# Designing a minibinder along a strand edge of SAR1A

The binder covered an exposed strand edge of the plant GTP-binding protein SAR1A, together with the helices on either side. It was an 80-residue miniprotein that laid its first strand alongside the target's.

Target sequence: MKVDAVVYLVDSCDKERFAESKKELDALLSDEALTNVPFLILGNKIDISYAASEDKLRYSLGLTNFTTGKGKVNLADSNVRPLEVFMCSIVRKMGYGDGFKWLSQYIK

Starting binder: MEIEIKPPNIITIFIGKEKDKLKIDLKFKFPKDYTKEEKEAYIKKFSELLEKKLKENRELWGEYIKGIKEIEIISVEEVN

Computed backbone of the complex, before any changes:
Amino acid sequence: MKVDAVVYLVDSCDKERFAESKKELDALLSDEALTNVPFLILGNKIDISYAASEDKLRYSLGLTNFTTGKGKVNLADSNVRPLEVFMCSIVRKMGYGDGFKWLSQYIK
Amino acid sequence: MEIEIKPPNIITIFIGKEKDKLKIDLKFKFPKDYTKEEKEAYIKKFSELLEKKLKENRELWGEYIKGIKEIEIISVEEVN
Repeated sequence: MKVDAVVYLVDSCDKERFAESKKELDALLSDEALTNVPFLILGNKIDISYAASEDKLRYSLGLTNFTTGKGKVNLADSNVRPLEVFMCSIVRKMGYGDGFKWLSQYIK
Repeated sequence: MEIEIKPPNIITIFIGKEKDKLKIDLKFKFPKDYTKEEKEAYIKKFSELLEKKLKENRELWGEYIKGIKEIEIISVEEVN
């Protein structure tokens, strides 16, 4: 299958497994087939009071200085992969819509 | 619609298209203490919810979804 985008959904409450989530994400980011494919990272379970913050998740996944920006970005002359983190709650149906709207700017 | 079953730690969604078909590959990574029945139930419900949301929110995809007539979702459990 030719891949046009990747959405990586992580349980923000399972902090003990963040290192594993980073390891798996790093493997995807290193895959030559995905080099120019936009990545949307979704931190799920913001409805839970002890869920990790966006900043904590970014840090734990090694993304603090790695993301593209949530605004409109012109990538015409750079081979920078679009990548950004959005927090969401699937149970409360919150947040992922904004993430997919961001992703739609880069998916063709 | 809500997913009542304990969710996996990681869900990876690969999105692509072929002609007029939107192709979605789902990869699930569950905690080791999940039973086969729990995994299968979650995969089924997540896949159904995803398909419903994609159909209900086609406008979010803009030009990418234009001309798409079918959504194909394939689910794969990744074993640790």

All structures were computed, and every effect on binding was a judgment from a modelled interface rather than a measurement. Each trial mutated the best design so far, called the baseline. Mutated residues always belong to the binder, and the residues they contact to the target.

## Trial 1

Serine went in place of Pro7, a loop residue that grazed the target's Lys45. The mutant outperformed the starting design in silico and became the baseline. Ser7 hydrogen-bonded to Lys45, as did the backbone of binder Ile5, so a more flexible, polar loop probably suited this lysine.

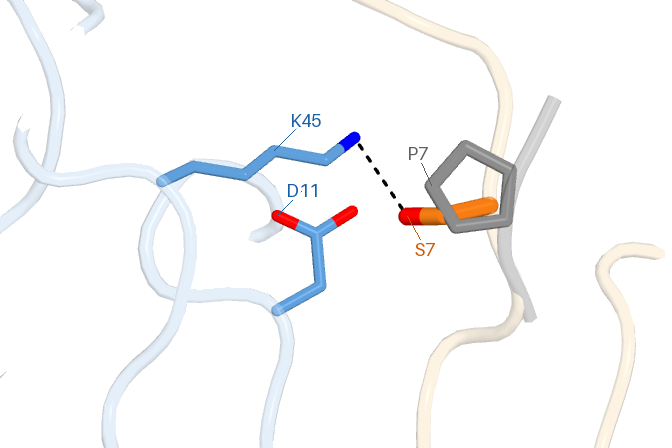
Serine in place of Pro7 near target Asp11 and Lys45, with the old side chain gray, the new one orange and target residues blue. Only one of the repeated predictions is pictured each time, with dashes for its possible hydrogen bonds; a bond that most other predictions lack is treated as absent in the text.

## Trial 2

Aspartate went in place of Ser7, the partner of Lys45, and asparagine in place of Lys29, which formed salt bridges with Glu20 and Glu24. Phenylalanine replaced Asp25, beside Met1, and tyrosine replaced Lys53, which skimmed Tyr96.

In silico the result matched the baseline, which stayed. Asp7 formed a salt bridge with Lys45 and Tyr53 packed against Tyr96 and Phe100, but Asn29 gave up the salt bridges. Gains and losses may have cancelled.

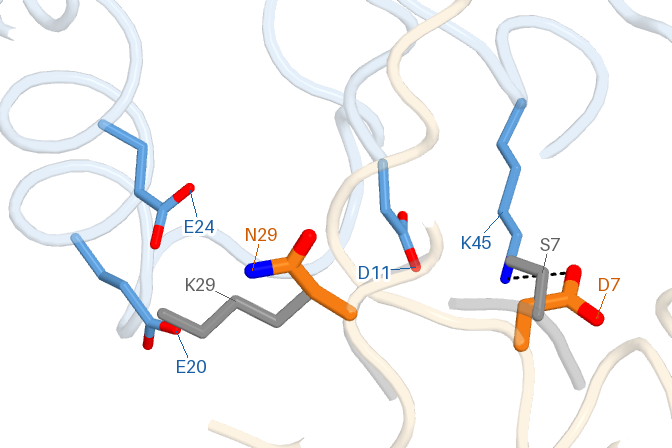
Asparagine in place of Lys29 and aspartate in place of Ser7, with target Asp11, Glu20, Glu24 and Lys45.

## Trial 3

Valine went in place of Ile13, a first-strand residue that paired with Val7 through its backbone and packed against it. This underperformed in silico and was dropped. Both contacts survived, leaving the loss unexplained, though the shorter side chain may have fitted less snugly.

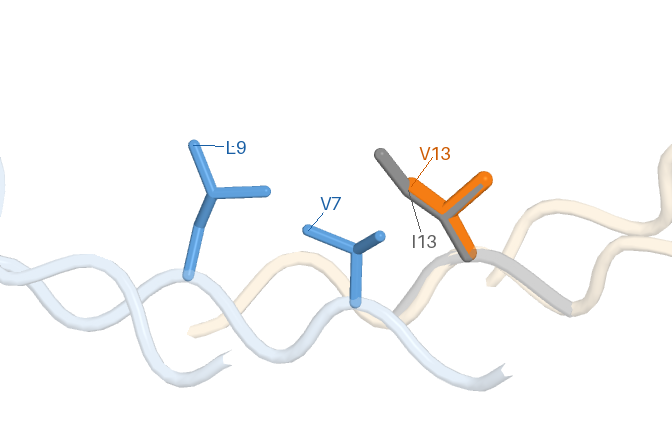
Valine in place of Ile13, with target Val7 and Leu9.

## Trial 4

Glutamate went in place of Asn9, which paired with Asp11 and lay against Arg17. Tyrosine replaced Lys17, near Lys2 and Asp4; valine replaced the salt-bridging Lys29; and phenylalanine replaced Leu60, which touched Phe100, Lys101 and Ser104.

The combination underperformed by a wide margin in silico and was discarded. Glu9 formed a salt bridge with Arg17 but sat near the like-charged Asp14 and Glu20. Val29 lost contact and Phe60 nearly did, so repulsion and lost packing may both have contributed.

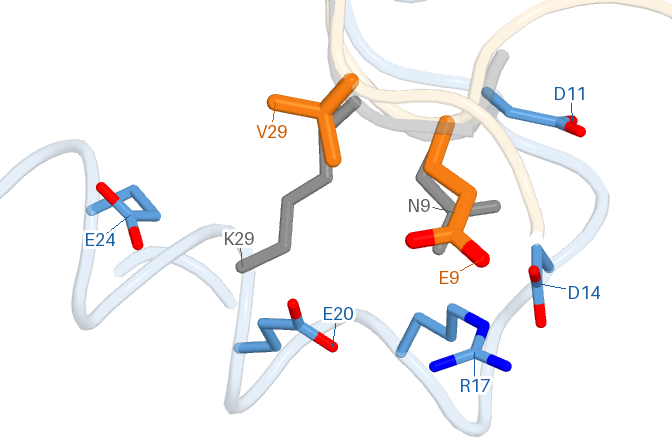
Glutamate in place of Asn9 and valine in place of Lys29, with target Asp11, Asp14, Arg17, Glu20 and Glu24.

## Trial 5

Threonine went in place of Asn9, and phenylalanine in place of Ile10, which packed against Tyr8, Ser21 and Glu24. Aspartate replaced Pro31, at the fringe of Arg17, and leucine replaced Trp61, which covered Phe100, Leu103 and Ile107.

Outperforming in silico, this design became the baseline. Thr9 and Phe10 kept their predecessors' partners, Leu61 retained only Phe100, and Asp31 made no stable contact. Threonine favors strands and phenylalanine offers a broader packing face, but this trial isolated neither.

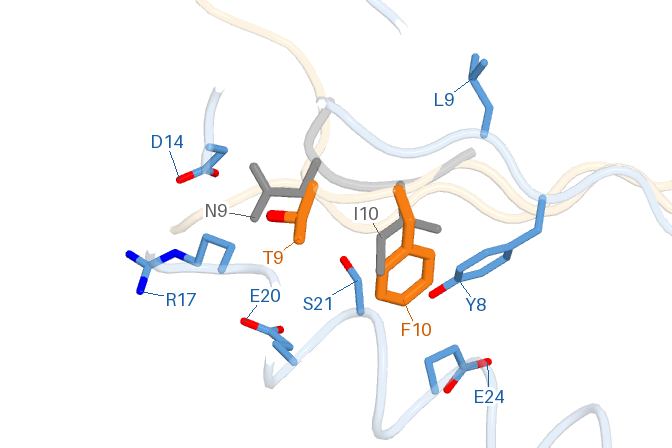
Threonine in place of Asn9 and phenylalanine in place of Ile10, with target Tyr8, Arg17, Ser21 and Glu24 among those drawn.

## Trial 6

Leucine went in place of Phe10, and arginine in place of Lys6, which had no lasting contact. Lysine replaced Pro8 and histidine replaced Lys17, residues that brushed Asp11 and Asp4 respectively.

The variant greatly underperformed in silico and was set aside. Arg6 gained a salt bridge with Asp47, Lys8 reached Asp14, and His17 hydrogen-bonded to Asp4. However, binder Thr9 lost its pairing with Asp11 and binder Ser7 released Lys45, suggesting a disturbed strand entry.

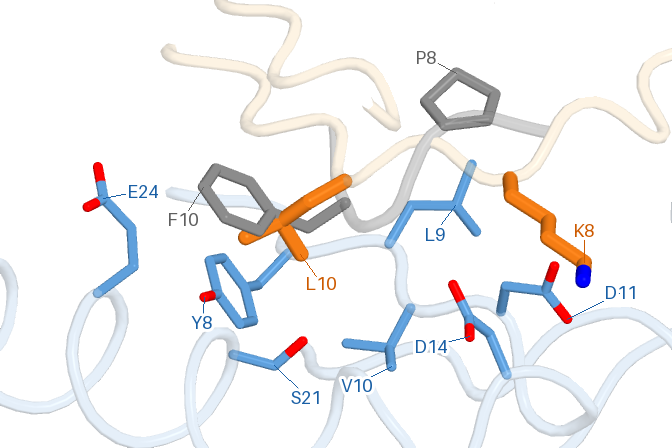
Leucine in place of Phe10 and lysine in place of Pro8, with target Tyr8, Asp11, Asp14, Ser21 and Glu24 among those drawn.

## Trial 7

Phenylalanine went in place of Tyr64, a loop residue that hydrogen-bonded to Asp4 and touched Ile107 and Lys108. Leucine replaced both helical Phe46, which packed against Leu9, and Gly16, near the target's N-terminus. Alanine replaced Pro8, near Asp11.

The set underperformed in silico and was not kept. Leu16 reached Lys2, but Leu46 lost contact, and Phe64, lacking a hydroxyl, left Asp4 for Phe100, Leu103 and Ile107. Either loss could have mattered.

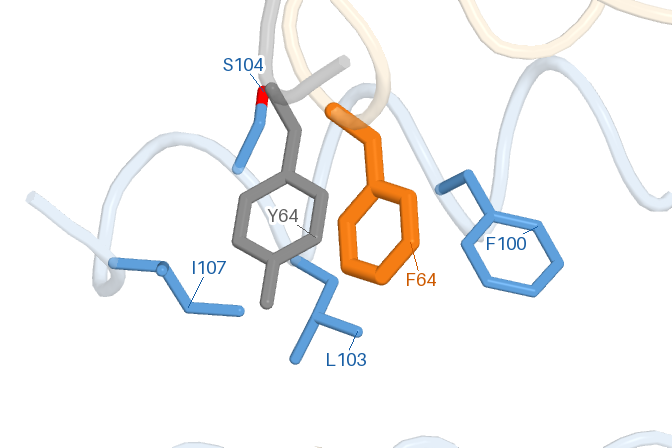
Phenylalanine in place of Tyr64, with target Phe100, Leu103, Ser104 and Ile107 and the old binder laid onto the new pose.

## Trial 8

Methionine went in place of Gly16, and glutamate in place of Lys23, which rested on Met1. Arginine replaced Lys29, the partner of Glu20, and valine replaced Leu61, which touched Phe100.

In silico this underperformed, so the baseline stood. Met16 packed against Met1 and Val3, and Arg29 preserved the salt bridge. Glu23 lost contact, while binder Val61 and Leu60 both left Phe100, plausibly a costly uncovering of that ring.

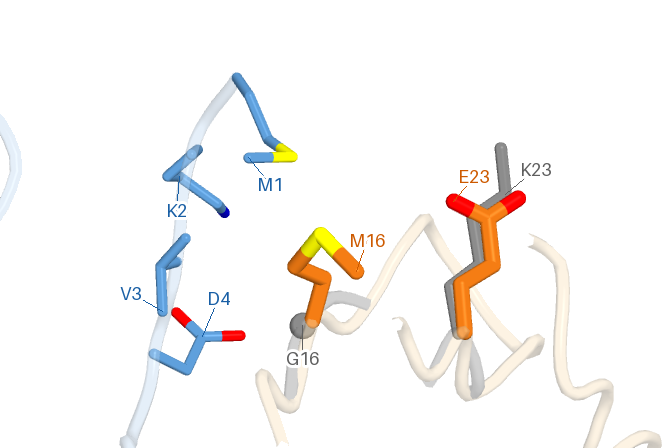
Methionine in place of Gly16 and glutamate in place of Lys23, with target Met1, Lys2, Val3 and Asp4.

## Trial 9

Valine went in place of Phe14, which packed against Val3, Val6 and Leu28, and tyrosine in place of Ile15, which paired with Asp4 and Ala5. Leucine replaced Thr9, the partner of Asp11, and lysine replaced neighboring Pro8.

These mutations underperformed heavily in silico and were abandoned. Tyr15 reached Val7 and Phe100, but Val14 lost Val6 and Leu28, and Leu9 no longer paired with Asp11. The strand had probably loosened.

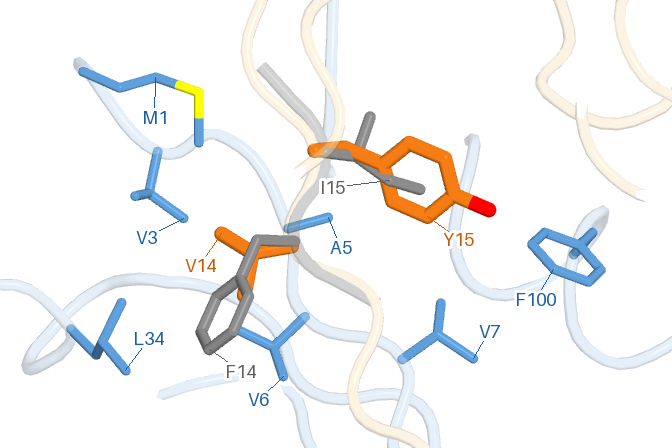
Tyrosine in place of Ile15 and valine in place of Phe14, with target Val3, Ala5, Val6, Val7 and Phe100 among those drawn.

## Trial 10

Lysine went in place of Phe10, whose ring lay against Tyr8, Ser21 and Glu24. It severely underperformed in silico and was rejected. Lys10 gained a salt bridge with Glu24 but lost Ser21, and binder Thr9 came unpaired from Asp11. Charge apparently could not substitute for the ring's packing.

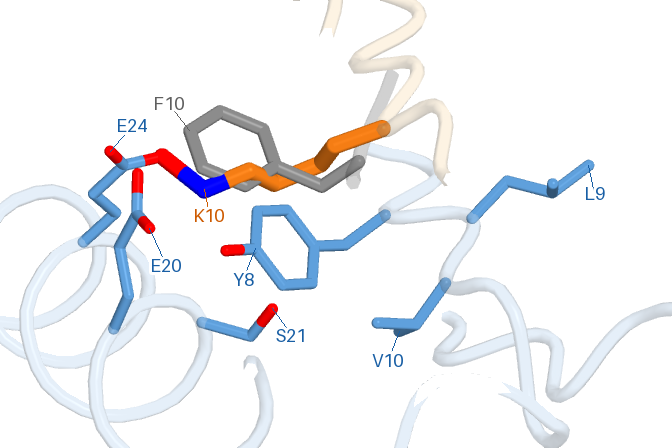
Lysine in place of Phe10, with target Tyr8, Ser21 and Glu24 among those drawn.

## Trial 11

Leucine went in place of strand-pairing Ile15, and isoleucine in place of Lys17, near Asp4. Tyrosine replaced Phe46, on Leu9, and phenylalanine replaced Tyr64, bonded to Asp4.

This group also underperformed sharply in silico, leaving the baseline unchanged. Leu15 stayed paired and the Ile17 backbone bonded to Asp4, but Tyr46 lost Leu9 and Phe64 touched only Ser104. Those losses offered a possible explanation, without singling out one mutation.

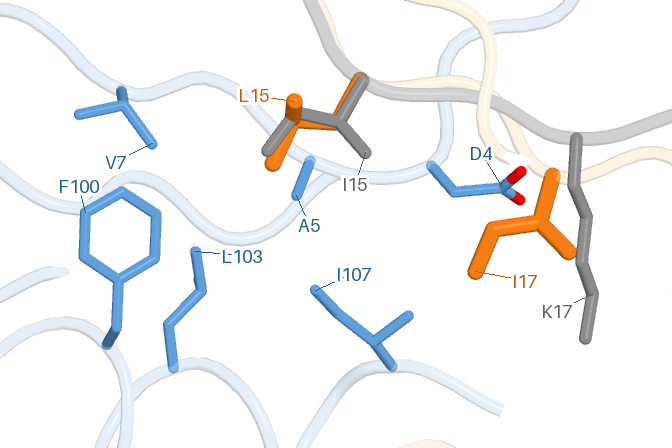
Leucine in place of Ile15 and isoleucine in place of Lys17, with target Asp4, Ala5, Val7, Phe100, Leu103 and Ile107.

## Trial 12

Lysine went in place of Ile15, whose backbone bonded to Asp4 and Ala5. The mutant underperformed drastically in silico and was dropped. The pose shifted: Lys15 lay against Met1, and binder Phe10 now paired with Leu9. A charge facing this nonpolar stretch probably pushed the strand out of register.

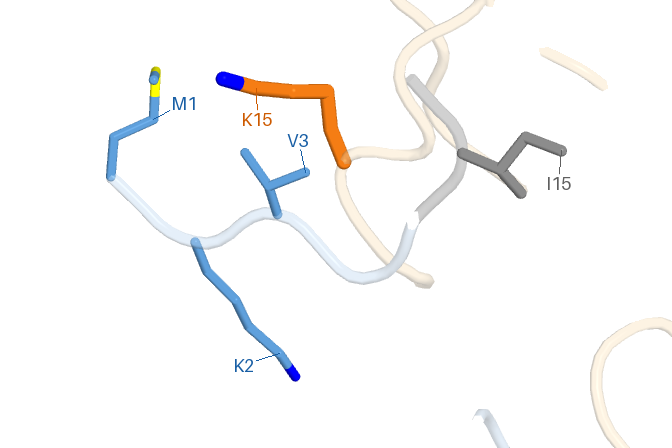
Lysine in place of Ile15, with target Met1, Lys2 and Val3 and the old binder laid onto the new pose.

## Trial 13

Methionine went in place of Tyr64, which contacted Asp4, Ile107 and Lys108. It underperformed in silico and was not retained. Met64 packed against Phe100, Ser104 and Ile107 without hydrogen bonding, hinting that this position benefited from a polar group.

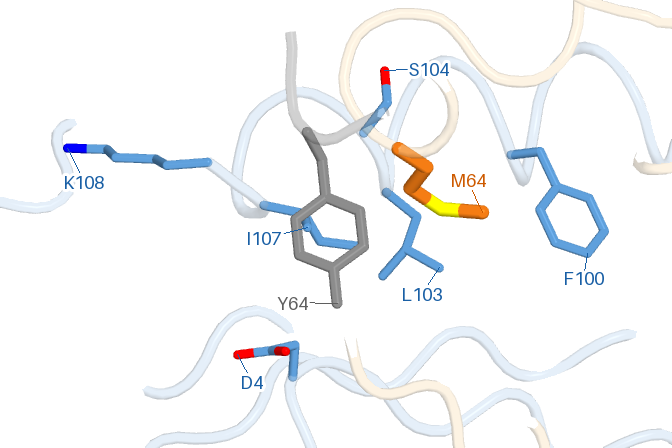
Methionine in place of Tyr64, with target Asp4, Phe100, Leu103, Ser104, Ile107 and Lys108.

## Trial 14

Isoleucine went in place of Leu49, a helix residue that just reached Ile90. The designs performed about equally in silico, and the baseline remained. Ile49 made no stable contact, but there had probably been little to lose.

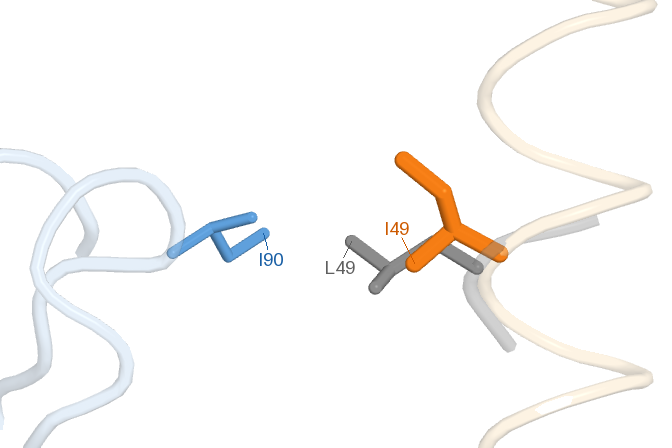
Isoleucine in place of Leu49, with target Ile90.

## Trial 15

Leucine went in place of Phe10, the ring beside Tyr8, Ser21 and Glu24, this time alone. In silico it underperformed and was discarded. Leu10 kept Tyr8 and Glu24 but lost Ser21, and binder Thr9 again came unpaired. Hydrophobicity alone seemed insufficient without the ring's size and shape.

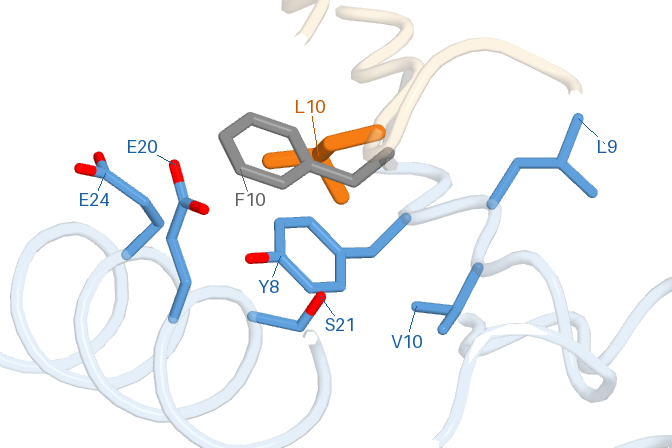
Leucine in place of Phe10, with target Tyr8, Ser21 and Glu24 among those drawn.

## Trial 16

Leucine went in place of Ile13, opposite Val7, and valine in place of Ile15, opposite Asp4 and Ala5. Histidine replaced Gly16, near the target's N-terminus, and phenylalanine replaced Leu61, on Phe100.

The baseline stayed, as this variant underperformed in silico. Leu13, Val15 and Phe61 kept those partners, and His16 bonded to the Lys2 backbone. Binder Thr9 and Tyr64 lost hydrogen bonds to Asp11 and Asp4, so small shape changes may have spread along the interface.

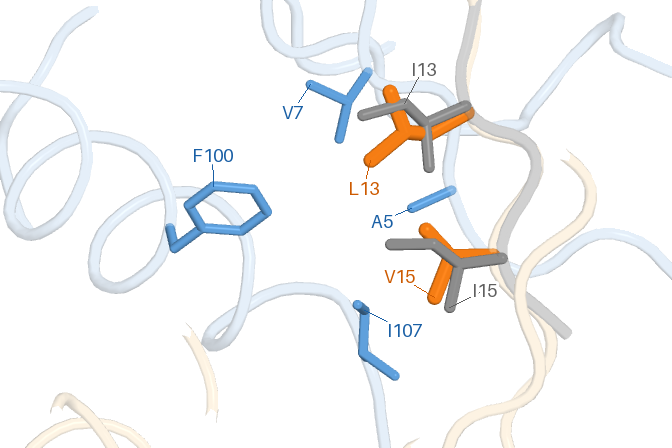
Valine in place of Ile15 and leucine in place of Ile13, with target Ala5, Val7, Phe100 and Ile107.

## Trial 17

Tyrosine went in place of Ile13, which paired with and packed against Val7. It underperformed by a large margin in silico and was rejected. Tyr13 held Val7, but binder Phe46 lost Leu9 and binder Leu60 lost Phe100. The site seemed matched to isoleucine's shape, with the bulky ring perhaps displacing the binder's helix.

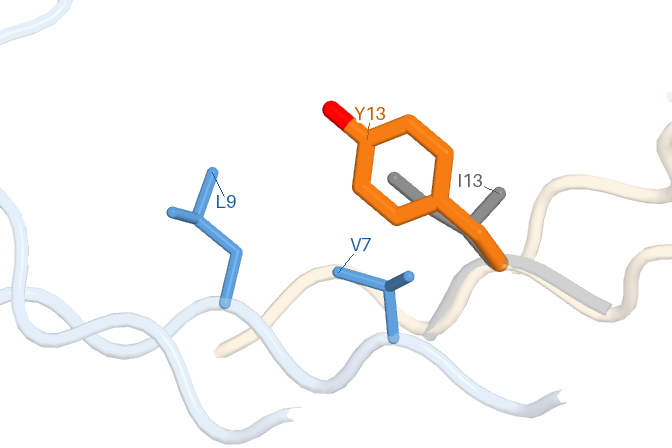
Tyrosine in place of Ile13, with target Val7 and Leu9.

## Trial 18

Phenylalanine went in place of both Leu49, which grazed Ile90, and Lys53, which packed against and hydrogen-bonded to Tyr96. Asparagine replaced Tyr64, the partner of Asp4, Ile107 and Lys108. Glutamate replaced Ile3, which had no lasting contact.

This design outperformed the baseline in silico and replaced it. Phe49 packed against Ile90 and Tyr96, and Phe53 against Tyr96, Gly97 and Phe100. Asn64 hydrogen-bonded to the backbone of Ser104 and Ile107, while Glu3 stayed clear. Aromatic packing and a new polar anchor probably helped, though their shares were not separated.

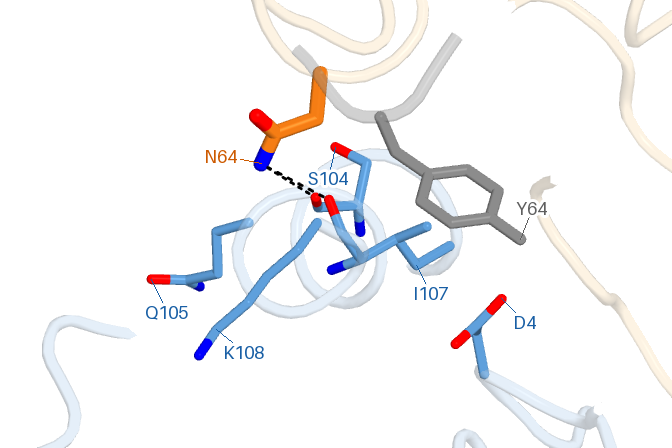
Asparagine in place of Tyr64, with target Asp4, Ser104, Gln105, Ile107 and Lys108.

## What the predictions favored

The best design carried the mutations of trials 1, 5 and 18. It far outperformed the start in silico, with a confidently predicted interface.

Final binder: MEEEIKSPTFITIFIGKEKDKLKIDLKFKFDKDYTKEEKEAYIKKFSEFLEKFLKENRELLGENIKGIKEIEIISVEEVN

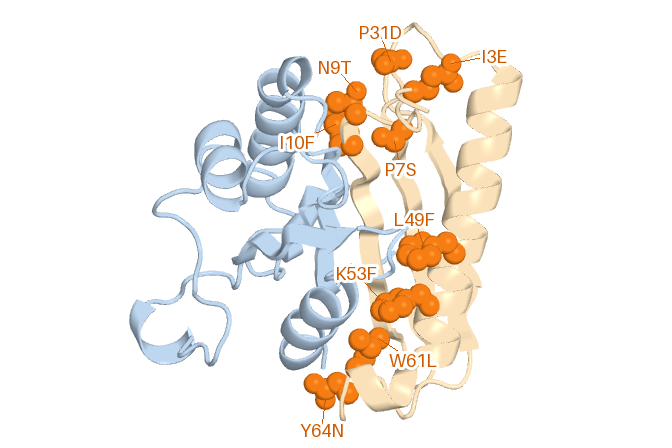
The whole final complex, with the target pale blue, the binder pale orange and side chains that differ from the start as orange spheres.

The predictions favored a binder strand paired through Ile11, Ile13 and Ile15 with target Leu9, Val7, Ala5 and Asp4. Isoleucine fared best at 13 and 15. Binder Phe10 suited the site formed by target Tyr8, Ser21 and Glu24, while binder Phe14, never tested alone, covered target Val3, Val6 and Leu28.

Around that strand, the models favored serine at binder position 7 for target Lys45, and a hydrogen-bonding side chain at 64. Phenylalanines at binder positions 46, 49 and 53 covered target Leu9, Ile90, Tyr96 and Phe100, although their support came only from combined mutations.

The predictions argued against lysine at binder positions 10 and 15, smaller or bulkier residues at 13, leucine at 10 and purely nonpolar residues at 64. A new salt bridge did not improve predicted binding when it came at the expense of the strand's packing and pairing.